The target is a bacterial MIP18 family-like domain-containing protein: MSENTMTLRDRIEEVLRTVYDPEIPVNILELGLVYEIRIGENNRIGITMTLTAPGCPVAGDIIREVDEKVRDIDGVSDVDVTLTFDPPWNKEMMSEEARLELGFM

The starting binder is a nanobody, numbered sequentially: EVQLLESGGGEVQPGGSLRLSCAASGFTDDYYAMSWYRQAPGKQREWVSHIFSDGRTFYAESVKGRFTISRDNAKNTLYLQMSSLRAEDTAVYYCARFDYEGGRAVRVWGQGTLVTVKP

Modelled complex:
Amino acid sequence: MSENTMTLRDRIEEVLRTVYDPEIPVNILELGLVYEIRIGENNRIGITMTLTAPGCPVAGDIIREVDEKVRDIDGVSDVDVTLTFDPPWNKEMMSEEARLELGFM
Amino acid sequence: EVQLLESGGGEVQPGGSLRLSCAASGFTDDYYAMSWYRQAPGKQREWVSHIFSDGRTFYAESVKGRFTISRDNAKNTLYLQMSSLRAEDTAVYYCARFDYEGGRAVRVWGQGTLVTVKP
């Protein structure tokens, strides 16, 4: 199938793979920092995410980057990014690929 | 309008088992990720377990191997099967999920169900 059949969710995930944690050299999707991706009415996007530590000084920059990049996807009408620390993130939430890359296996 | 209602709490001897249920109603989205928390007397509420929308499950270290989270989407019901119960598991247990009204995620809590593990 051609790339023309990519879903909006696929495009959002692709974008999220370009956003990185400031301390761990892995994108936020593979780190398991993205808890939920919601596509609502009129392609309004809700993203619920966390960070590896609650006191991250660049939390606002990461949230803004996610908002901006997802908002730039064709057909997206609005974006709401919610930061939460419940449930607490832990390294078991990382993808298998990320764990292998970082040597946790 | 949105509601979470826990049930199944009670008194049990050490080493015993209980199954908690959480009935969800009034939510208008297809978000199914849910959590269990607990709050022991005089302590802060602490996370116990989470099940993501894709079915992956995670547990606090203190309950791994003893508790199992599961979900029945047809009944909109979350479960926590607890076994090998210990005195330190005594707490009010809460279920929780996000409500995405207006695109913003707001955490919704149930009223809690008391689990008492007798000495």
């Amino acid at each position: 199938m051609s790339e023309n059949t990519m879903t909006l969710r696929d495009r959002i995930e692709e974008v999220l793979r370009t956003v990185y944690d400031p301390e761990i050299p892995v994108n936020i999707l593979e780190l398991g920092l993205v808890y939920e991706i919601r596509i609502g009415e009129n392609n309004r996007i809700g993203i619920t995410m966390t960070l590896t530590a609650p006191g991250c000084p660049v939390a606002g920059d990461i949230i803004r980057e996610v908002d901006e990049k997802v908002r730039d996807i064709d057909g997206v009408s609005d974006v709401d990014v919610t930061l939460t620390f419940d449930p607490p993130w832990n390294k078991e939430m990382m993808s298998e690929e990320a764990r292998l890359e970082l040597g946790f296996m | 309008e949105v509601q979470l209602l826990e049930s199944g709490g009670g008194e049990v001897q050490p080493g015993g088992s209980l199954r908690l249920s959480c009935a969800a109603s009034g939510f208008t989205d297809d978000y199914y990720a849910m959590s269990w928390y607990r709050q022991a007397p005089g302590k802060q509420r602490e996370w116990v377990s989470h099940i993501f929308s894709d079915g992956r499950t995670f547990y606090a270290e203190s309950v791994k191997g003893r508790f199992t989270i599961s979900r029945d989407n047809a009944k909109n019901t979350l479960y926590l099967q607890m076994s090998s119960l210990r005195a330190e598991d005594t707490a009010v247990y809460y279920c929780a999920r996000f409500d995405y009204e207006g695109g913003r995620a707001v955490r919704v809590w149930g009223q809690g169900t008391l689990v008492t593990v007798k000495p």

All structures and binding effects here are predicted by computation, not measured.

What does Tyr100→Arg + Val106→Ala + Arg107→Leu do to the binder?

Result: The predicted effect is negative. Tyr100 hydrogen-bonds to target Thr48 and Arg107 to the target Asp86 backbone, while Val106 has no steady partner. The mutant cannot be placed reliably, so the cause is unclear.

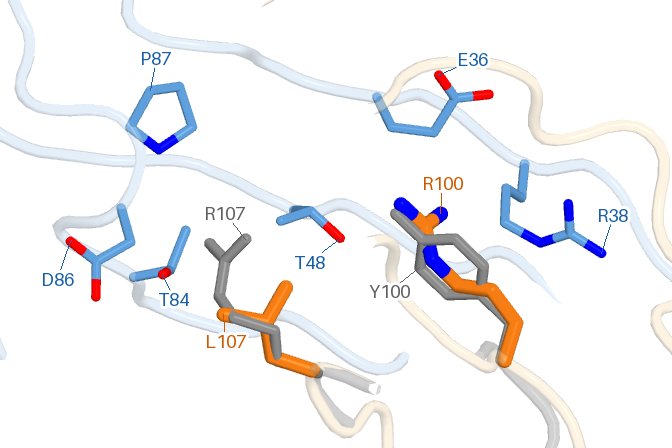
Tyr100→Arg + Arg107→Leu on the earlier pose near target Thr48 and Asp86, with old side chains gray, new ones orange and target residues blue. These views use one predicted model apiece and draw its polar contacts as dashes; the text counts only contacts that most of the models share.

How does Phe58→Ile + Ala105→Gln fare?

Result: It is expected to hurt. Phe58 rests against target Glu92 and Met93, and Ala105 against target Thr82. Glutamine may crowd the latter site, though no dependable pose confirms this.

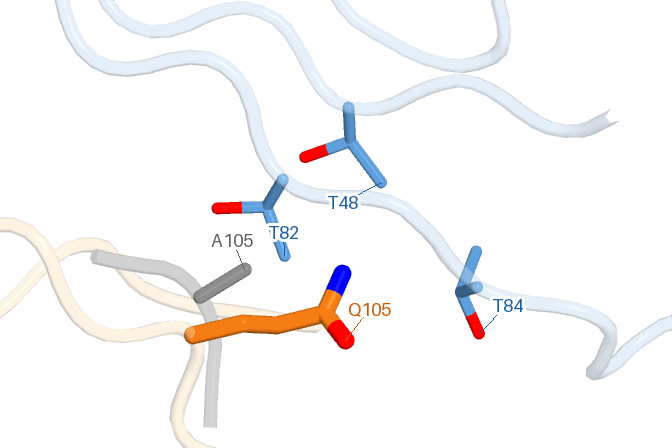
Ala105→Gln beside target Thr48, Thr82 and Thr84.

What about Asp99→Asn + Tyr100→Lys + Arg107→Leu?

Result: A predicted loss. Asp99 has no steady contact, but the ring lying on target Glu36 and Arg38 goes, as does the arginine at target Asp86. The new contacts are uncertain.

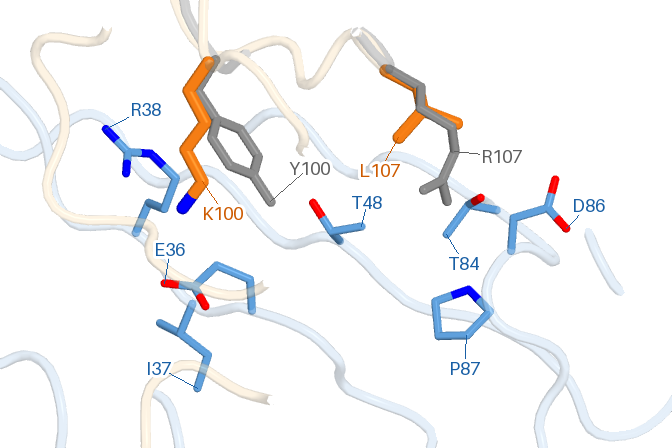
Tyr100→Lys + Arg107→Leu on the earlier pose, near target Glu36, Arg38 and Asp86.

What follows from Phe58→Val + Phe98→Tyr + Arg107→Gln?

Result: A predicted gain makes this mutant the incumbent, the design to build on. Tyr98 keeps the ring's packing against target Thr48 and Thr84 and adds hydrogen bonds to target Thr84 and the Asp86 backbone. Val58 retains target Met93, while Gln107 only grazes target Asp86. The new hydroxyl plausibly suits this polar patch, but no substitution is tested alone.

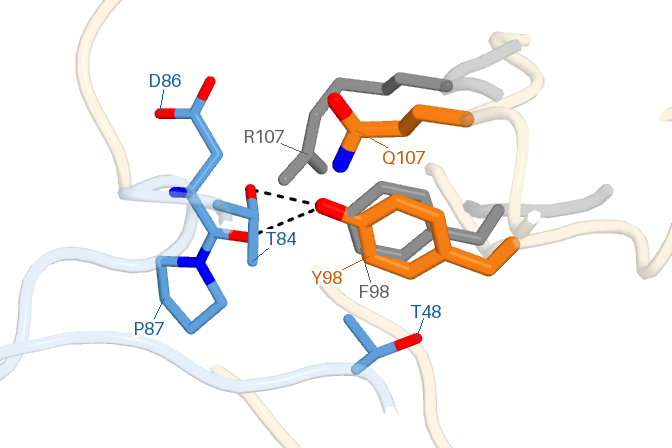
Phe98→Tyr + Arg107→Gln beside target Thr48, Thr84 and Asp86.

How does Asp29→Ser + Tyr98→Ile compare with this incumbent?

Result: It is expected to be a much weaker binder. Its placement is unresolved, but serine cannot keep Asp29's salt bridge to target Arg38, and isoleucine lacks Tyr98's ring and hydroxyl.

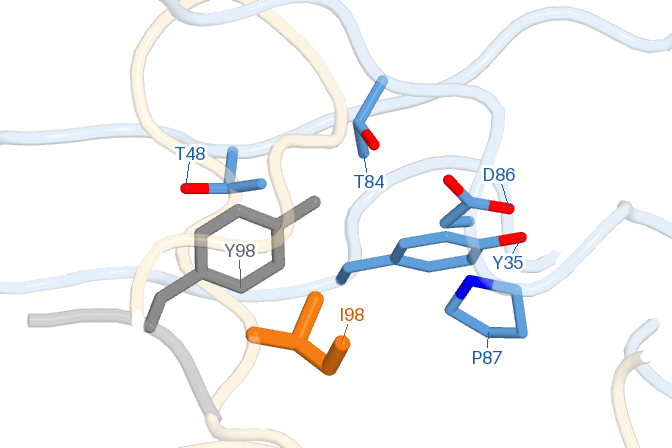
Tyr98→Ile on the earlier pose, near target Thr48, Thr84 and Asp86.

What happens with Arg104→His + Ala105→Thr?

Result: The predicted effect is strongly negative. Arg104 bonds through its backbone to target Asp80, and Ala105 just brushes target Thr48, Asp80 and Thr82. These modest contacts do not explain the loss, and the mutant has no trustworthy pose.

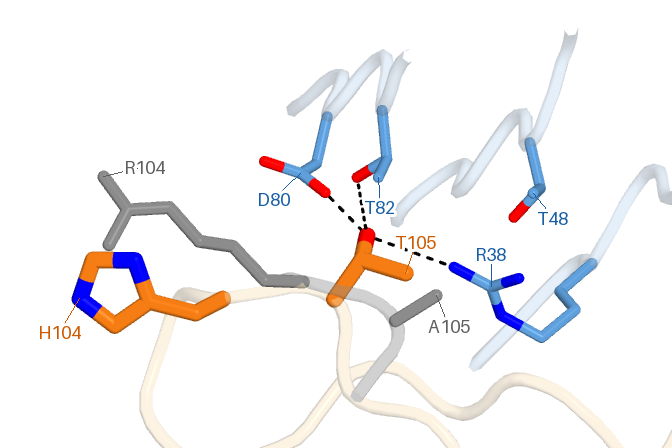
Arg104→His + Ala105→Thr beside target Thr48, Asp80 and Thr82.

And with Ala33→Phe + Val58→Phe + Tyr100→Lys?

Result: A large predicted loss. Ala33 lies near target Glu36, Val58 on target Met93, and Tyr100 on target Arg38 and Gly46. The starting design accommodates Phe58, so bulk at 33 or lysine at 100 seems likelier to blame, although the new geometry is unknown.

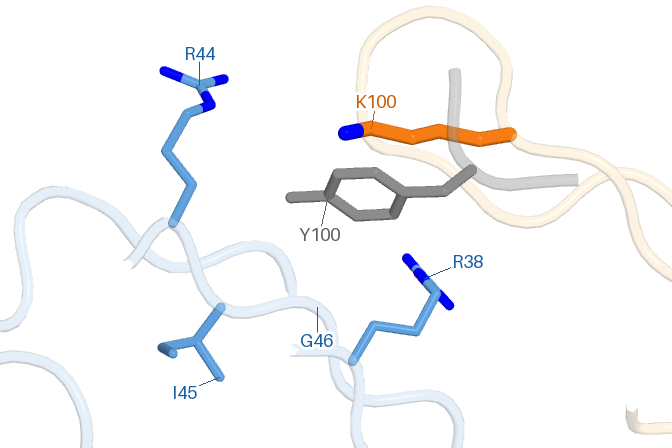
Tyr100→Lys beside target Arg38, Arg44 and Gly46.

What is the effect of Tyr100→Arg + Ala105→Ser?

Result: It is expected to help greatly, and both substitutions enter the incumbent. Arg100 preserves tyrosine's packing on target Arg38 and Gly46, adds salt bridges to target Glu36 and Asp80, and hydrogen-bonds to target Thr48 and the Ile47 backbone. Its long, positive side chain appears well matched to the two acids. Where alanine hardly touches, Ser105 bonds to target Thr48 and rests on target Thr82. Binder Tyr31 also gains a backbone hydrogen bond with target Ile37. Arg100 appears in the first, losing mutant too, so the accompanying residues evidently matter.

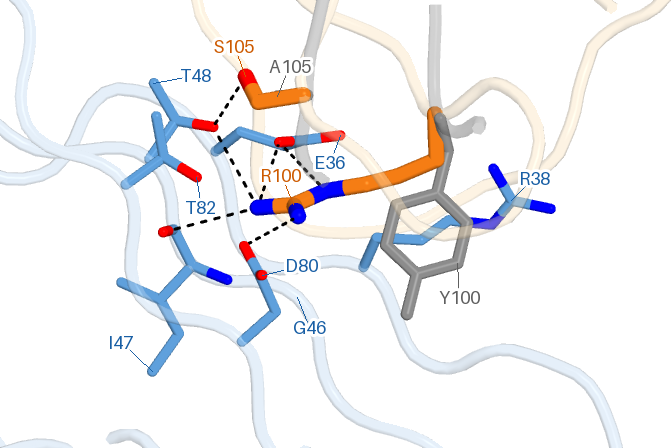
Tyr100→Arg + Ala105→Ser among target Glu36, Thr48, Asp80 and Thr82.

Where does Ala33→His + Arg56→Ile + Ser105→Thr lead?

Result: To a steep predicted loss. Ala33 pairs backbones with target Tyr35, Ser105 bonds to target Thr48, and Arg56 bonds to the target backbone at Leu29, Glu30 and Met93. Isoleucine's side chain cannot donate such bonds, and histidine may crowd position 33, but no reliable pose emerges.

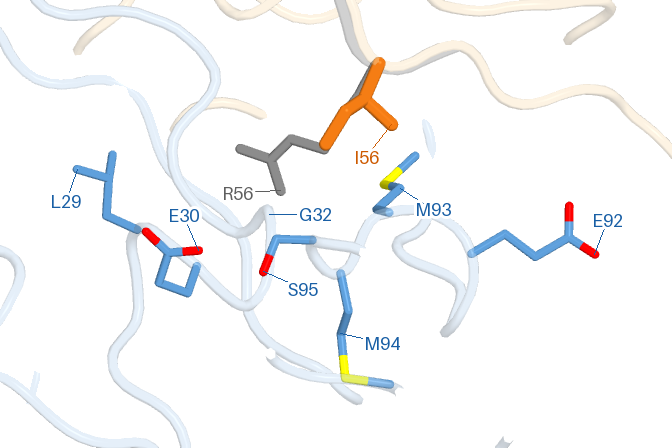
Arg56→Ile on the earlier pose, near target Leu29, Glu30 and Met93.

How does Tyr32→Asn + Tyr98→Phe + Ser105→Asp perform?

Result: It is expected to hurt badly. Position 32 has little contact to lose, but Phe98 gives up tyrosine's hydrogen bonds and retains only target Thr84. Asp105 gains a salt bridge to target Arg38 yet sits near target Asp80, where repulsion may offset it. The pose shifts, breaking the backbone bonds of binder Tyr31 and Ala33.

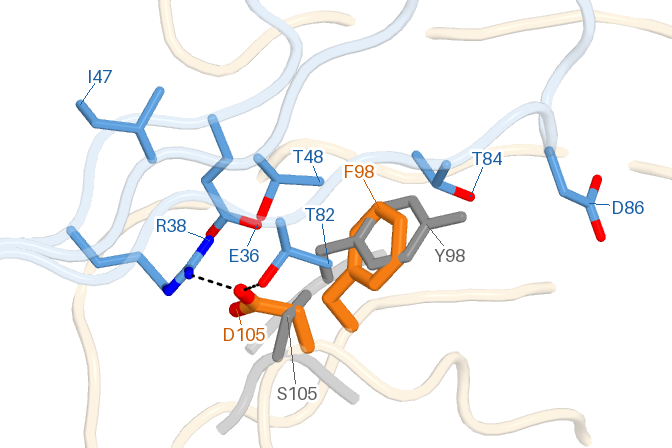
Tyr98→Phe + Ser105→Asp beside target Arg38, Thr82 and Thr84.

What does Tyr31→Phe + Asp99→Phe do?

Result: The predicted effect is sharply negative. Tyr31 nestles among target Arg9, Glu13, Leu29, Val34 and Ile37, whereas Phe31 only skims the surface in a shifted pose. Phe99 removes a like charge near target Glu36 but forfeits the salt bridge to target Arg38. Either lost polar group could matter.

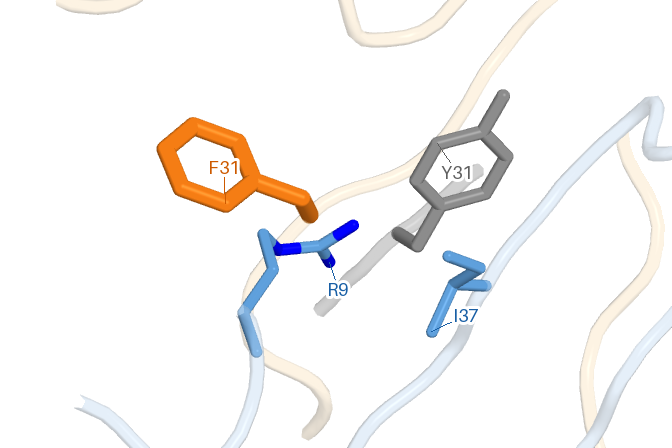
Tyr31→Phe near target Arg9 and Ile37, with the old binder overlaid on the new pose.

What comes of Tyr98→Pro + Arg100→Tyr?

Result: A much weaker binder is expected. The mutant's position is uncertain, but proline cannot supply Tyr98's hydrogen bonds and may distort CDR3, while neutral tyrosine cannot form salt bridges with target Glu36 and Asp80.

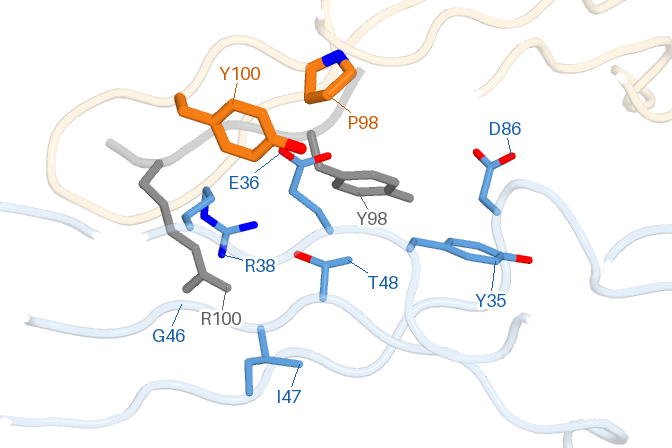
Tyr98→Pro + Arg100→Tyr near target Glu36, Arg38 and Thr48.

How does Asp30→Gly + Ser105→Thr turn out?

Result: As a large predicted loss. Gly30 loses the backbone bond to target Arg9, Thr105 bonds to target Thr82 instead of Thr48, and binder Arg100 loses its bridge to target Glu36. Threonine's extra methyl may disturb this network, or glycine may loosen CDR1.

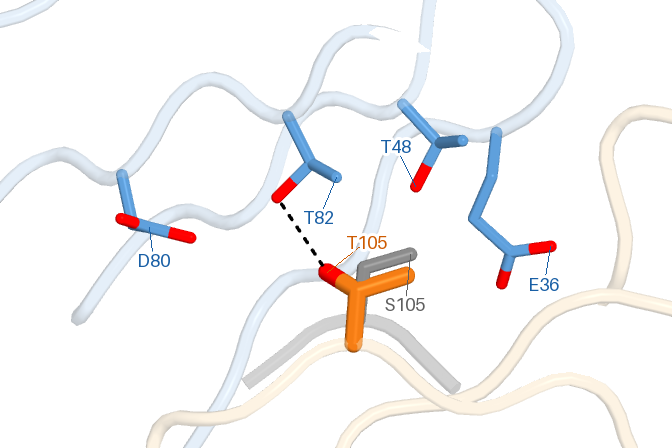
Ser105→Thr beside target Glu36, Thr48 and Thr82.

What about Tyr31→Trp + Ala33→Leu + Tyr98→Ala?

Result: It is expected to hurt severely. Larger residues may obstruct backbone pairing with target Ile37 and Tyr35, and alanine removes the ring covering target Thr48 and Thr84. Without a credible pose, these remain inferences.

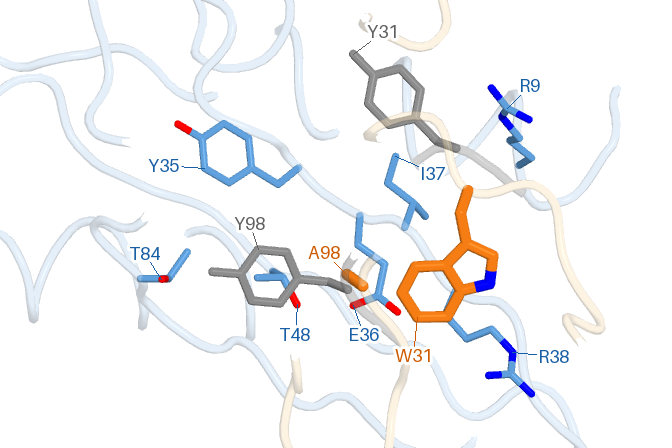
Tyr31→Trp + Tyr98→Ala on the earlier pose, near target Tyr35, Ile37 and Thr84.

What happens with Thr28→Arg + Phe52→Trp + Arg100→Tyr?

Result: The predicted effect is heavily negative. Thr28 has no steady partner, and Phe52 fits against target Gly32, Tyr35 and Met93, where tryptophan may be too large. Losing Arg100's salt bridges is again a plausible cost, though the new contacts are unresolved.

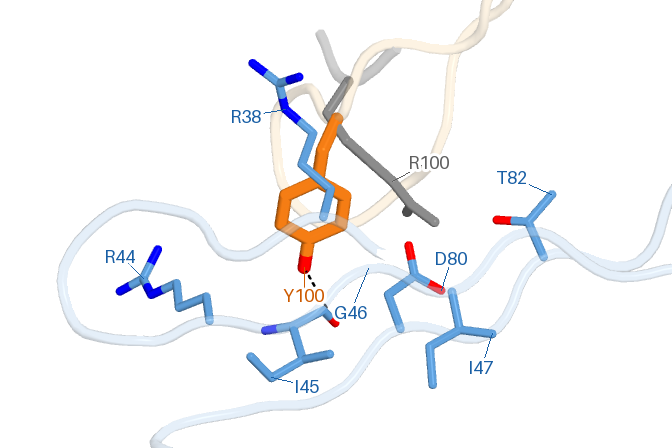
Arg100→Tyr beside target Arg38, Gly46 and Asp80.

How does Thr28→Phe + Tyr32→Leu + Tyr98→His compare?

Result: It is expected to be a weaker binder. Phe28 grazes target Ile39, and Leu32 finds no steady contact. His98 bonds to target Glu36 and Arg38 instead of Thr84 and Asp86. The pose shifts and binder Tyr31 leaves target Leu29 and Ile37, so the new bonds apparently fail to compensate.

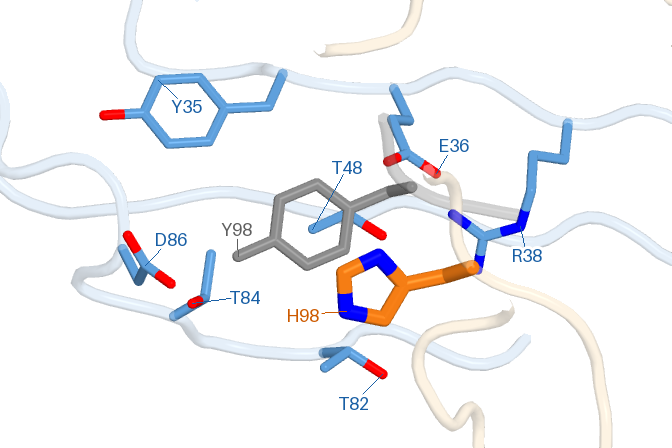
Tyr98→His among target Glu36, Arg38, Thr48 and Thr84.

The best design overall carries Phe58→Val + Phe98→Tyr + Tyr100→Arg + Ala105→Ser + Arg107→Gln. It is expected to be a much stronger binder than the start, with moderate confidence in its modelled interface.

Its sequence is: EVQLLESGGGEVQPGGSLRLSCAASGFTDDYYAMSWYRQAPGKQREWVSHIFSDGRTVYAESVKGRFTISRDNAKNTLYLQMSSLRAEDTAVYYCARYDREGGRSVQVWGQGTLVTVKP

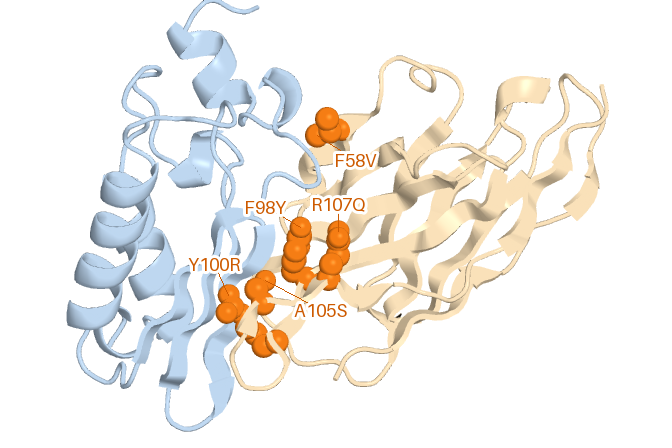
The final complex, with the target pale blue, the binder pale orange and substituted side chains as orange spheres.

Against this target, the predictions favor a CDR3 that complements polar strands: tyrosine at 98 to pack and hydrogen-bond around target Thr84, arginine at 100 to bridge target Glu36 and Asp80, and a small serine at 105 to bond with target Thr48. They also favor keeping binder Tyr31 and a small Ala33 for backbone pairing, Arg56 as a hydrogen-bond donor, and hydrophobic Phe52 and Val58 against target Met93.

They disfavor replacing Tyr98, enlarging position 33, putting lysine at 100, or putting threonine, glutamine or aspartate at 105. Because every mutant combines substitutions, these preferences describe residues working together, and each one's separate contribution remains an inference.